# A minibinder against a bacterial beta-glucanase

A tryptophan sat in the middle of the target site, its broad indole ring available for both nonpolar packing and hydrogen bonding. It belonged to a beta-glucanase from an Omnitrophica bacterium, and facing it was an 87-residue helical minibinder.

Target sequence: MTRLFQLCMAAALAVGMTAPAAFAKEYKFGDHTSSTLTVKAWQAFGAEEYEDAIVYARKCVELYQEPAREMQAGLEDYVTGTNDEVFSYWALNDVATSLFIQAKSLIALERTDEARAVIQELVDNFTFGQCWDPSGGWFWRPAEAAGELL

Starting binder: SFVDIVVPLMKDALARILPFGFGTKYGLSLEELESKLEEALRRAGDDEEKLKKAVDEFAEKYIKSESKRKKLKKSFKWIAKIAKKIA

Folding the sequences together gives this model.
Amino acid sequence: MTRLFQLCMAAALAVGMTAPAAFAKEYKFGDHTSSTLTVKAWQAFGAEEYEDAIVYARKCVELYQEPAREMQAGLEDYVTGTNDEVFSYWALNDVATSLFIQAKSLIALERTDEARAVIQELVDNFTFGQCWDPSGGWFWRPAEAAGELL
Amino acid sequence: SFVDIVVPLMKDALARILPFGFGTKYGLSLEELESKLEEALRRAGDDEEKLKKAVDEFAEKYIKSESKRKKLKKSFKWIAKIAKKIA
């Protein structure tokens, strides 16, 4: 069990990118939904394209951190009701997931100080986010998982 | 256009709040519910106040749970802000 797919991730394959010699890499964010951005981040991470994974994950946090903070503030603990109730915290869940992907990508790039800062942000501010594992049929907790990374 | 950005964001939030499309007042599938939401938003156009009203009316018409209606309405507040950043 070494690869995880999330319900909030679509199974779209990452398209290979060629950087023109004269230009900085241009990123495409699709429809800018948190679902699309997290899928792109996971796909880049799975392809070991860690700089790309960070870009997609940071875009998700940039766009969705405010509703994610609002959802976090409304919780005193992890949601343990129905799967529907957990899914309904969509911004919190996707921002927490995106911070986890950032942390793993930064660690893979040996940018450990930056990873530590991202882990701290995840643990402190998005503690109760949960990510669906469709292969196992359960939610896992990005903040708890991130606490084990360093 | 503004509504072109808002529509996919609202449909994504709706699918997360009602992930299997169940909990509707008329037994609609998620696909049908998403289509009804898109139709309501496009009819309202680019005006944020009209879009908010369309979301409020959609939630009251189609969603059984008060909690999920509130989540969808609150999602629009944030999605309008996000859509402005994208535009």
């Amino acid at each position: 069990m070494t690869r995880l797919f999330q319900l909030c991730m679509a199974a779209a394959l990452a398209v290979g990118m060629t950087a023109p010699a004269a230009f900085a890499k241009e990123y495409k964010f699709g429809d800018h939904t948190s679902s699309t951005l997290t899928v792109k981040a996971w796909q880049a991470f799975g392809a070991e394209e860690y700089e790309d994974a960070i870009v997609y994950a940071r875009k998700c946090v940039e766009l969705y951190q405010e509703p994610a903070r609002e959802m976090q503030a409304g919780l005193e603990d992890y949601v343990t009701g129905t799967n529907d109730e957990v899914f309904s915290y969509w911004a919190l869940n996707d921002v927490a997931t995106s911070l986890f992907i950032q942390a793993k990508s930064l660690i893979a790039l040996e940018r450990t100080d930056e990873a530590r800062a991202v882990i701290q942000e995840l643990v402190d501010n998005f503690t109760f986010g949960q990510c669906w594992d469709p292969s196992g049929g359960w939610f896992w907790r990005p903040a708890e998982a991130a606490g084990e990374l360093l | 256009s503004f509504v072109d950005i808002v529509v996919p964001l609202m449909k994504d939030a709706l699918a997360r709040i009602l992930p299997f499309g169940f909990g509707t007042k008329y037994g609609l599938s998620l696909e049908e519910l998403e289509s009804k939401l898109e139709e309501a938003l496009r009819r309202a156009g680019d005006d944020e106040e009209k879009l908010k009203k369309a979301v409020d009316e959609f939630a009251e018409k189609y969603i059984k749970s008060e909690s999920k209606r509130k989540k969808l309405k609150k999602s629009f507040k944030w999605i309008a802000k996000i859509a402005k950043k994208i535009a």

That tryptophan was target W90, and the binder's first and fourth helices met around it. Helix 1 also ran past target residues D31 to S35, while helix 4 lay along target L63 to E70.

Every structure here was computed, and each mutation's effect was judged from a model's assessment of the interface, with nothing measured. Each variant was built on and compared with the template, meaning the best design up to that point.

## L9->Y + R16->L

This pair was predicted to weaken binding severely, and the model could no longer place the binder with confidence. Binder L9 had just grazed target D31, H32, T33 and Y64. Binder R16 had hydrogen-bonded to target S35, lain against W90 and formed a salt bridge with D94. Leucine could supply neither polar interaction, and tyrosine may have been too bulky at position 9.

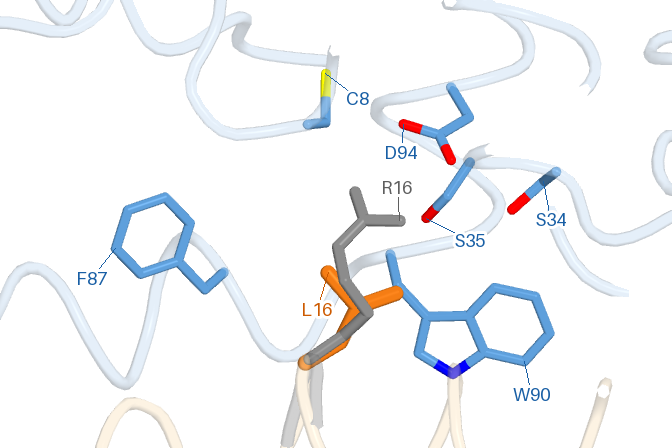
R16->L, laid onto the earlier design's pose near target S35, W90 and D94, with the old side chain gray, the new one orange and target residues blue. In every panel, a dashed line is a polar contact in that particular model; the text follows the consensus of the predictions, so the two can differ.

## A13->Y + K74->R

With these mutations, predicted affinity stayed about level. Binder A13 had rested on target W90, and tyrosine kept that contact while reaching S88, so there was apparently room for a ring. Arginine at 74 gave up the lysine's contact with target E70. Elsewhere, binder K77 lost its salt bridge to E70 and K71 gained one to target E85. Gains and losses may have cancelled, and the template stayed.

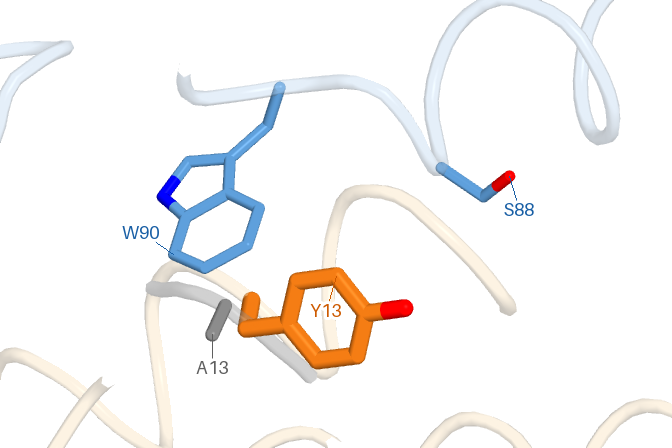
A13->Y beside target S88 and W90.

## A13->Q + I86->T

This variant was much less likely to bind, by the model, which found no reliable pose. Glutamine put a polar amide where alanine had met target W90. Threonine shrank binder I86, which had nestled against target H32 and L63, and gave it a hydroxyl. Either mutation could have spoiled a nonpolar contact.

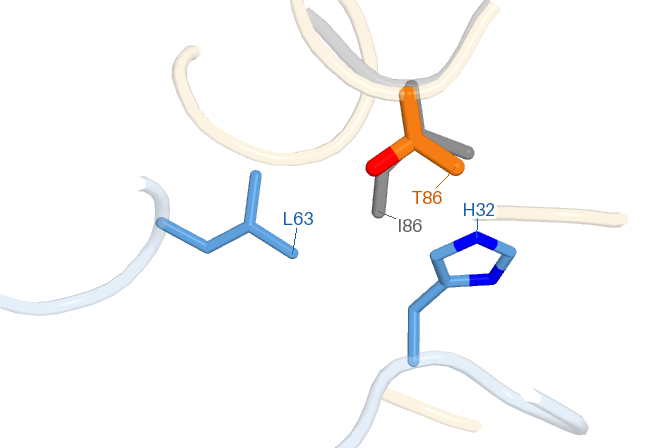
I86->T with target H32 and L63.

## L9->N + I82->L

Here the mutations were expected to reduce affinity sharply, and the binder's placement became uncertain. Asparagine made position 9 polar, possibly disturbing packing beside the target's D31 to T33 loop. Binder I82 had sat against target L63 and Y64. Leucine is just as hydrophobic but branches differently, so it may have fitted less well.

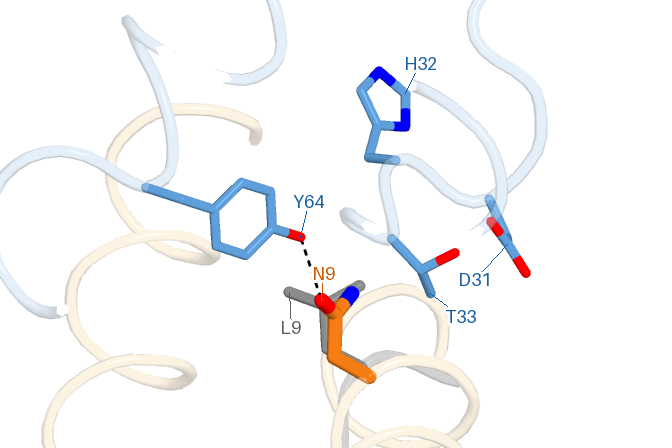
L9->N near target D31, H32, T33 and Y64.

## R16->Q + I82->L

Predicted binding was badly impaired by this combination, again with no trustworthy pose. Glutamine can hydrogen-bond, but it lacks the reach and charge with which binder R16 had engaged target D94. Both replacements of R16 had now accompanied a large loss, but so had both uses of I82->L, leaving the cause unresolved.

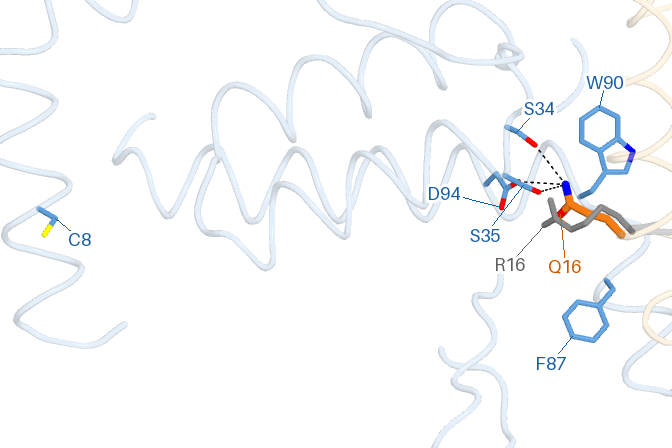
R16->Q among target S34, S35, F87, W90 and D94.

## P19->A + F20->G

These loop mutations were predicted to strengthen binding, and the variant became the template. Binder P19 had leaned on target D84, whereas alanine met the aromatic ring of target F87. Binder F20 had only brushed D84, and glycine made no lasting contact. Binder K74 also slipped off target E70. Removing a rigid proline and a bulky ring may have let the loop settle more comfortably, though neither mutation was tested alone.

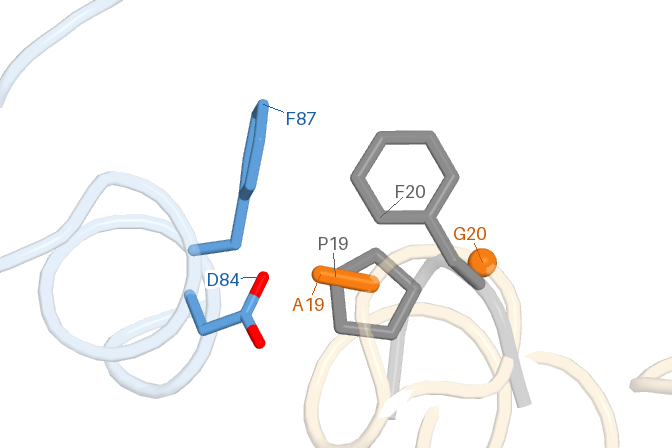
P19->A + F20->G beside target D84 and F87.

## D12->S + S75->Q

The model rated this variant far less likely to bind. Binder D12 had contacted target T33 and hydrogen-bonded to both the side chain and backbone of S35, while the shorter serine scarcely reached T33. Glutamine at 75 still touched target W90 but lost the serine's hydrogen bond to it.

The pose shifted, with binder A13 leaving W90 and R16 losing its bonds to S35 and D94. The original short polar residues had probably helped hold the helices in register.

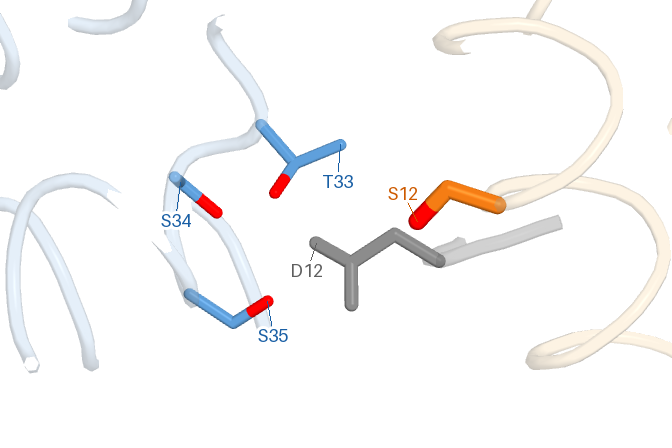
D12->S with target T33, S34 and S35.

## P8->Y + W78->H

A large drop in affinity was predicted for this pair. Yet tyrosine touched target D31 as proline had, and histidine kept the tryptophan's contacts with target E66, P67 and E70, including the hydrogen bond to E70. The losses lay elsewhere, between binder S75 and target W90 and between binder I86 and target L63. A smaller ring at 78 or a bulkier residue at 8 may have unsettled the wider fit.

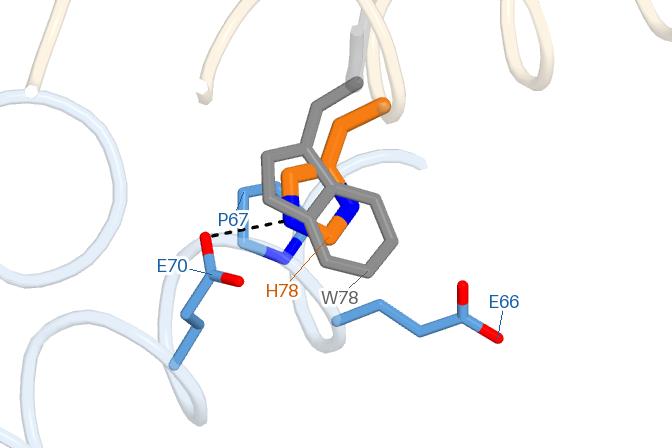
W78->H against target E66, P67 and E70.

## T24->I + Y26->N

Together, these were expected to enhance affinity, and both were carried into a new template. Neither loop position touched the target consistently, before or after. The only contact gained was binder I79 against target W90, one also seen in the starting design. The mutations may have acted through the binder's own shape, but the contacts did little to explain the gain.

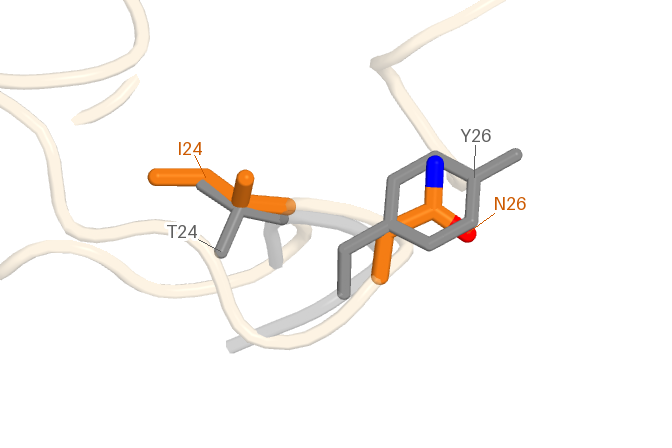
T24->I + Y26->N, with no target residue close enough to be drawn.

## S35->D + K52->E

Predicted binding was essentially unchanged by this pair, which was not kept. Binder S35 and K52 lay on helices 2 and 3, and neither they nor their replacements engaged the target. Added negative charge seemed tolerable there, even with an acidic target site.

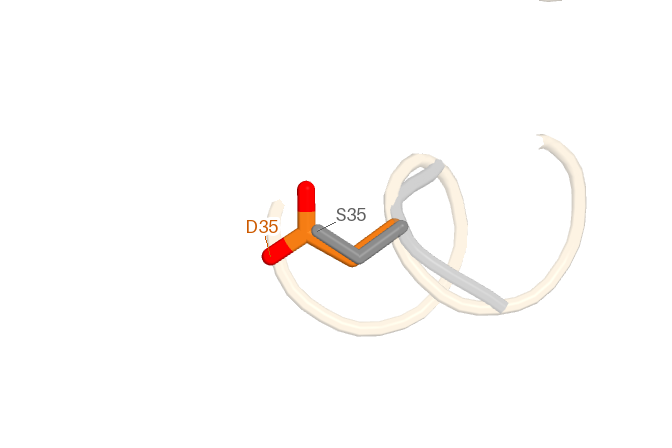
Binder S35->D, with no target residue near enough to show.

## R43->K + K71->M

This variant was about as likely to bind as the template, by the model, and did not replace it. Position 43 stayed clear of the target. Binder K71 had rested against target S88, while methionine only skimmed S88 and the target's own M71. Binder W78 picked up target M71 and let go of E66. The positive charge at binder position 71 thus appeared dispensable.

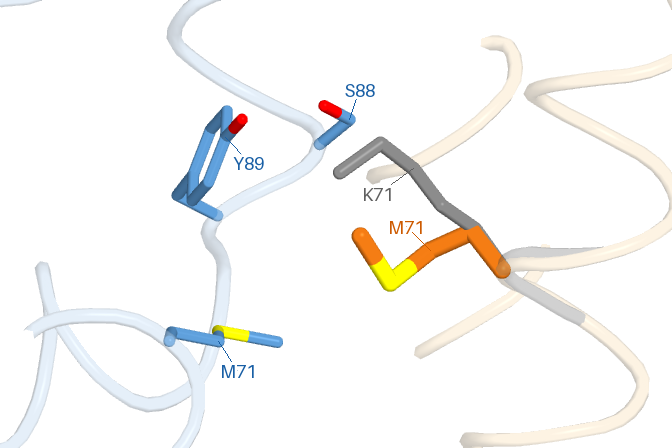
Binder K71->M near target M71, S88 and Y89.

## A13->N + D56->E

These mutations were predicted to impair binding. Asparagine still touched target W90, and position 56 remained off the interface. Binder K71 gained a hydrogen bond to target S88, but I79 lost its hold on W90. Since tyrosine had been tolerated at 13 and both amides had accompanied losses, polarity beside the indole seemed a likelier problem than size.

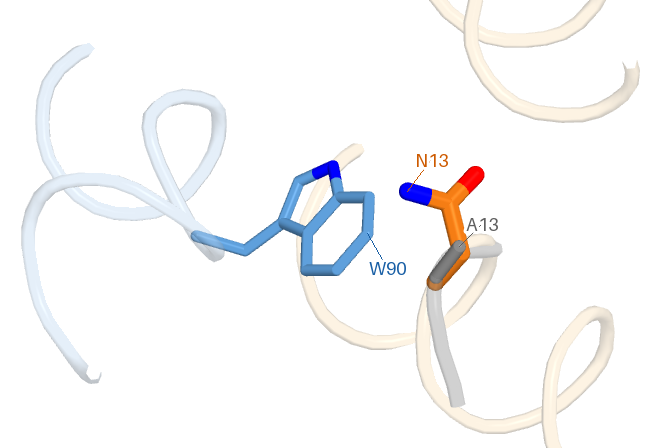
A13->N against target W90.

## I82->L + I86->A

Affinity was expected to fall steeply with this pair. Leucine at 82 still met target L63 and Y64, but alanine at 86 no longer reached H32 or L63. Binder P8 also left target D31, and I79 left W90. Shortening I86 plausibly loosened the end of helix 4, although I82->L, present in earlier large losses, could have contributed.

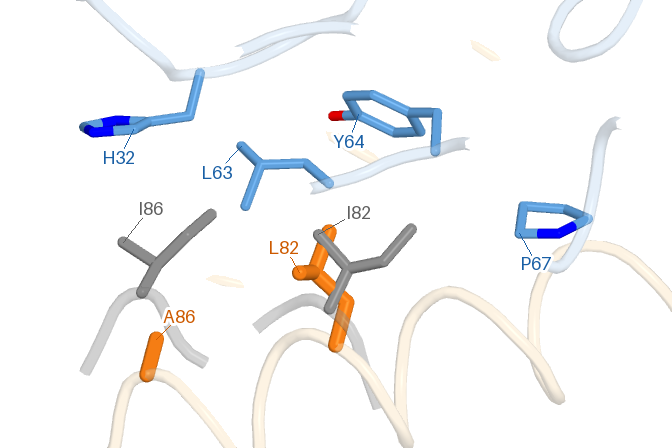
I82->L + I86->A facing target H32, L63, Y64 and P67.

## P8->T + S67->K

The predicted effect of these mutations was negligible, so the template stood. Threonine preserved the proline's contact with target D31. Binder S67 had made no regular contact, and lysine there formed a salt bridge with target E85. A bridge at the rim may have been worth little because water competes for both charges.

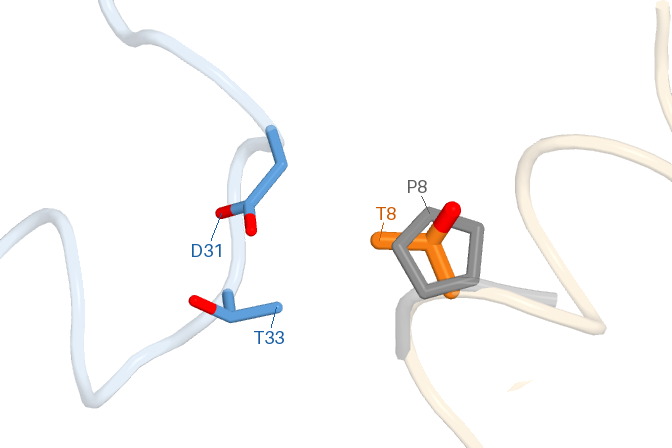
P8->T beside target D31 and T33.

## L9->E + K71->Q

This combination was predicted to weaken binding drastically and left the pose undetermined. In this template, binder L9 lay against target T33 and K71 against S88. Glutamate brought negative charge to a nonpolar position near target D31. Because methionine had been tolerated at 71 and every replacement of L9 had coincided with a lost pose, position 9 was the stronger suspect.

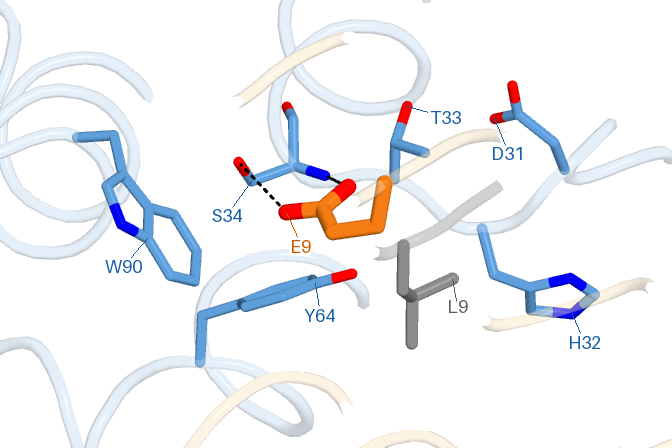
L9->E among target D31, H32, T33, Y64 and W90.

## K77->F + W78->E

By the model, these mutations made the design less likely to bind. Phenylalanine abandoned the salt bridge from binder K77 to target E70. Glutamate at 78 still touched target P67, but set a negative charge close to E66 and E70, where tryptophan had offered a broad ring and a hydrogen bond. Lost attraction and new repulsion probably combined.

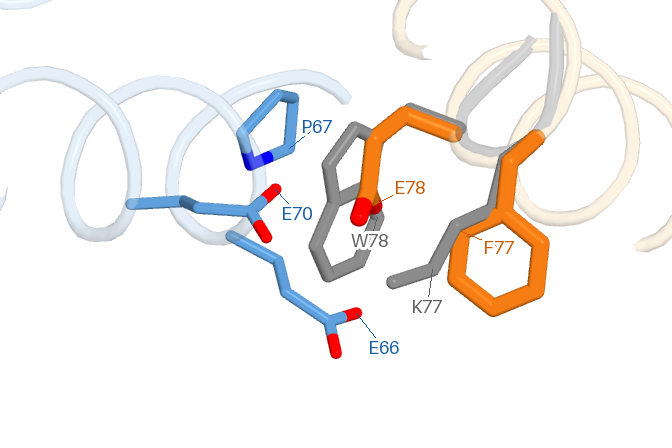
K77->F + W78->E facing target E66, P67 and E70.

## P8->G + K68->H

This pair was expected to reduce affinity. Glycine lost the proline's contact with target D31 and only grazed T33. Histidine, shorter than lysine and mostly neutral, traded the salt bridge with target D84 for glancing contacts with D84 and S88. Either loss could have accounted for the result.

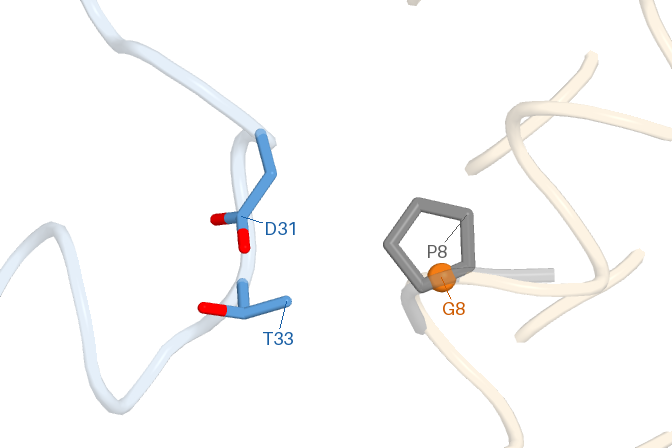
P8->G near target D31 and T33.

## The best design and what the target wanted

The best design carried P19->A + F20->G + T24->I + Y26->N. All lay in a binder loop, and together they were predicted to improve binding greatly over the start, with a confidently modelled interface.

Final binder: SFVDIVVPLMKDALARILAGGFGIKNGLSLEELESKLEEALRRAGDDEEKLKKAVDEFAEKYIKSESKRKKLKKSFKWIAKIAKKIA

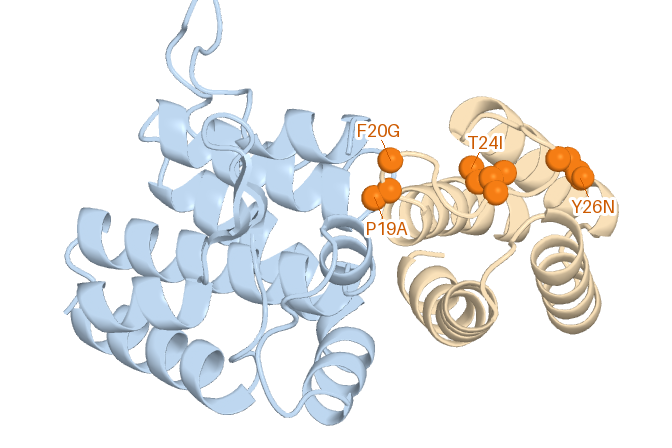
The final complex, with the target pale blue, the binder pale orange and side chains that differ from the start as orange spheres.

Since mutations came in pairs, the lessons for single positions remained inferences. Around target W90, the predictions favored alanine or an aromatic ring at binder position 13 and a small hydrogen-bonding serine at 75, with I17 and I79 completing the packing. They favored binder D12 for target S35, and R16 for spanning S35, W90 and D94.

Hydrophobic shape also seemed to count, with leucine preferred at binder 9 and isoleucine at 82 and 86, against the target's L63 patch. The acidic stretch at target E66 and E70 suited binder W78 and K77, while target D84 suited K68. The binder loop did best with small residues at 19 and 20, isoleucine at 24 and asparagine at 26.

The predictions argued against polar or bulky replacements for binder L9, amides at 13, shorter side chains at 12, 16, 78 or 86, and negative charge facing the target's glutamates.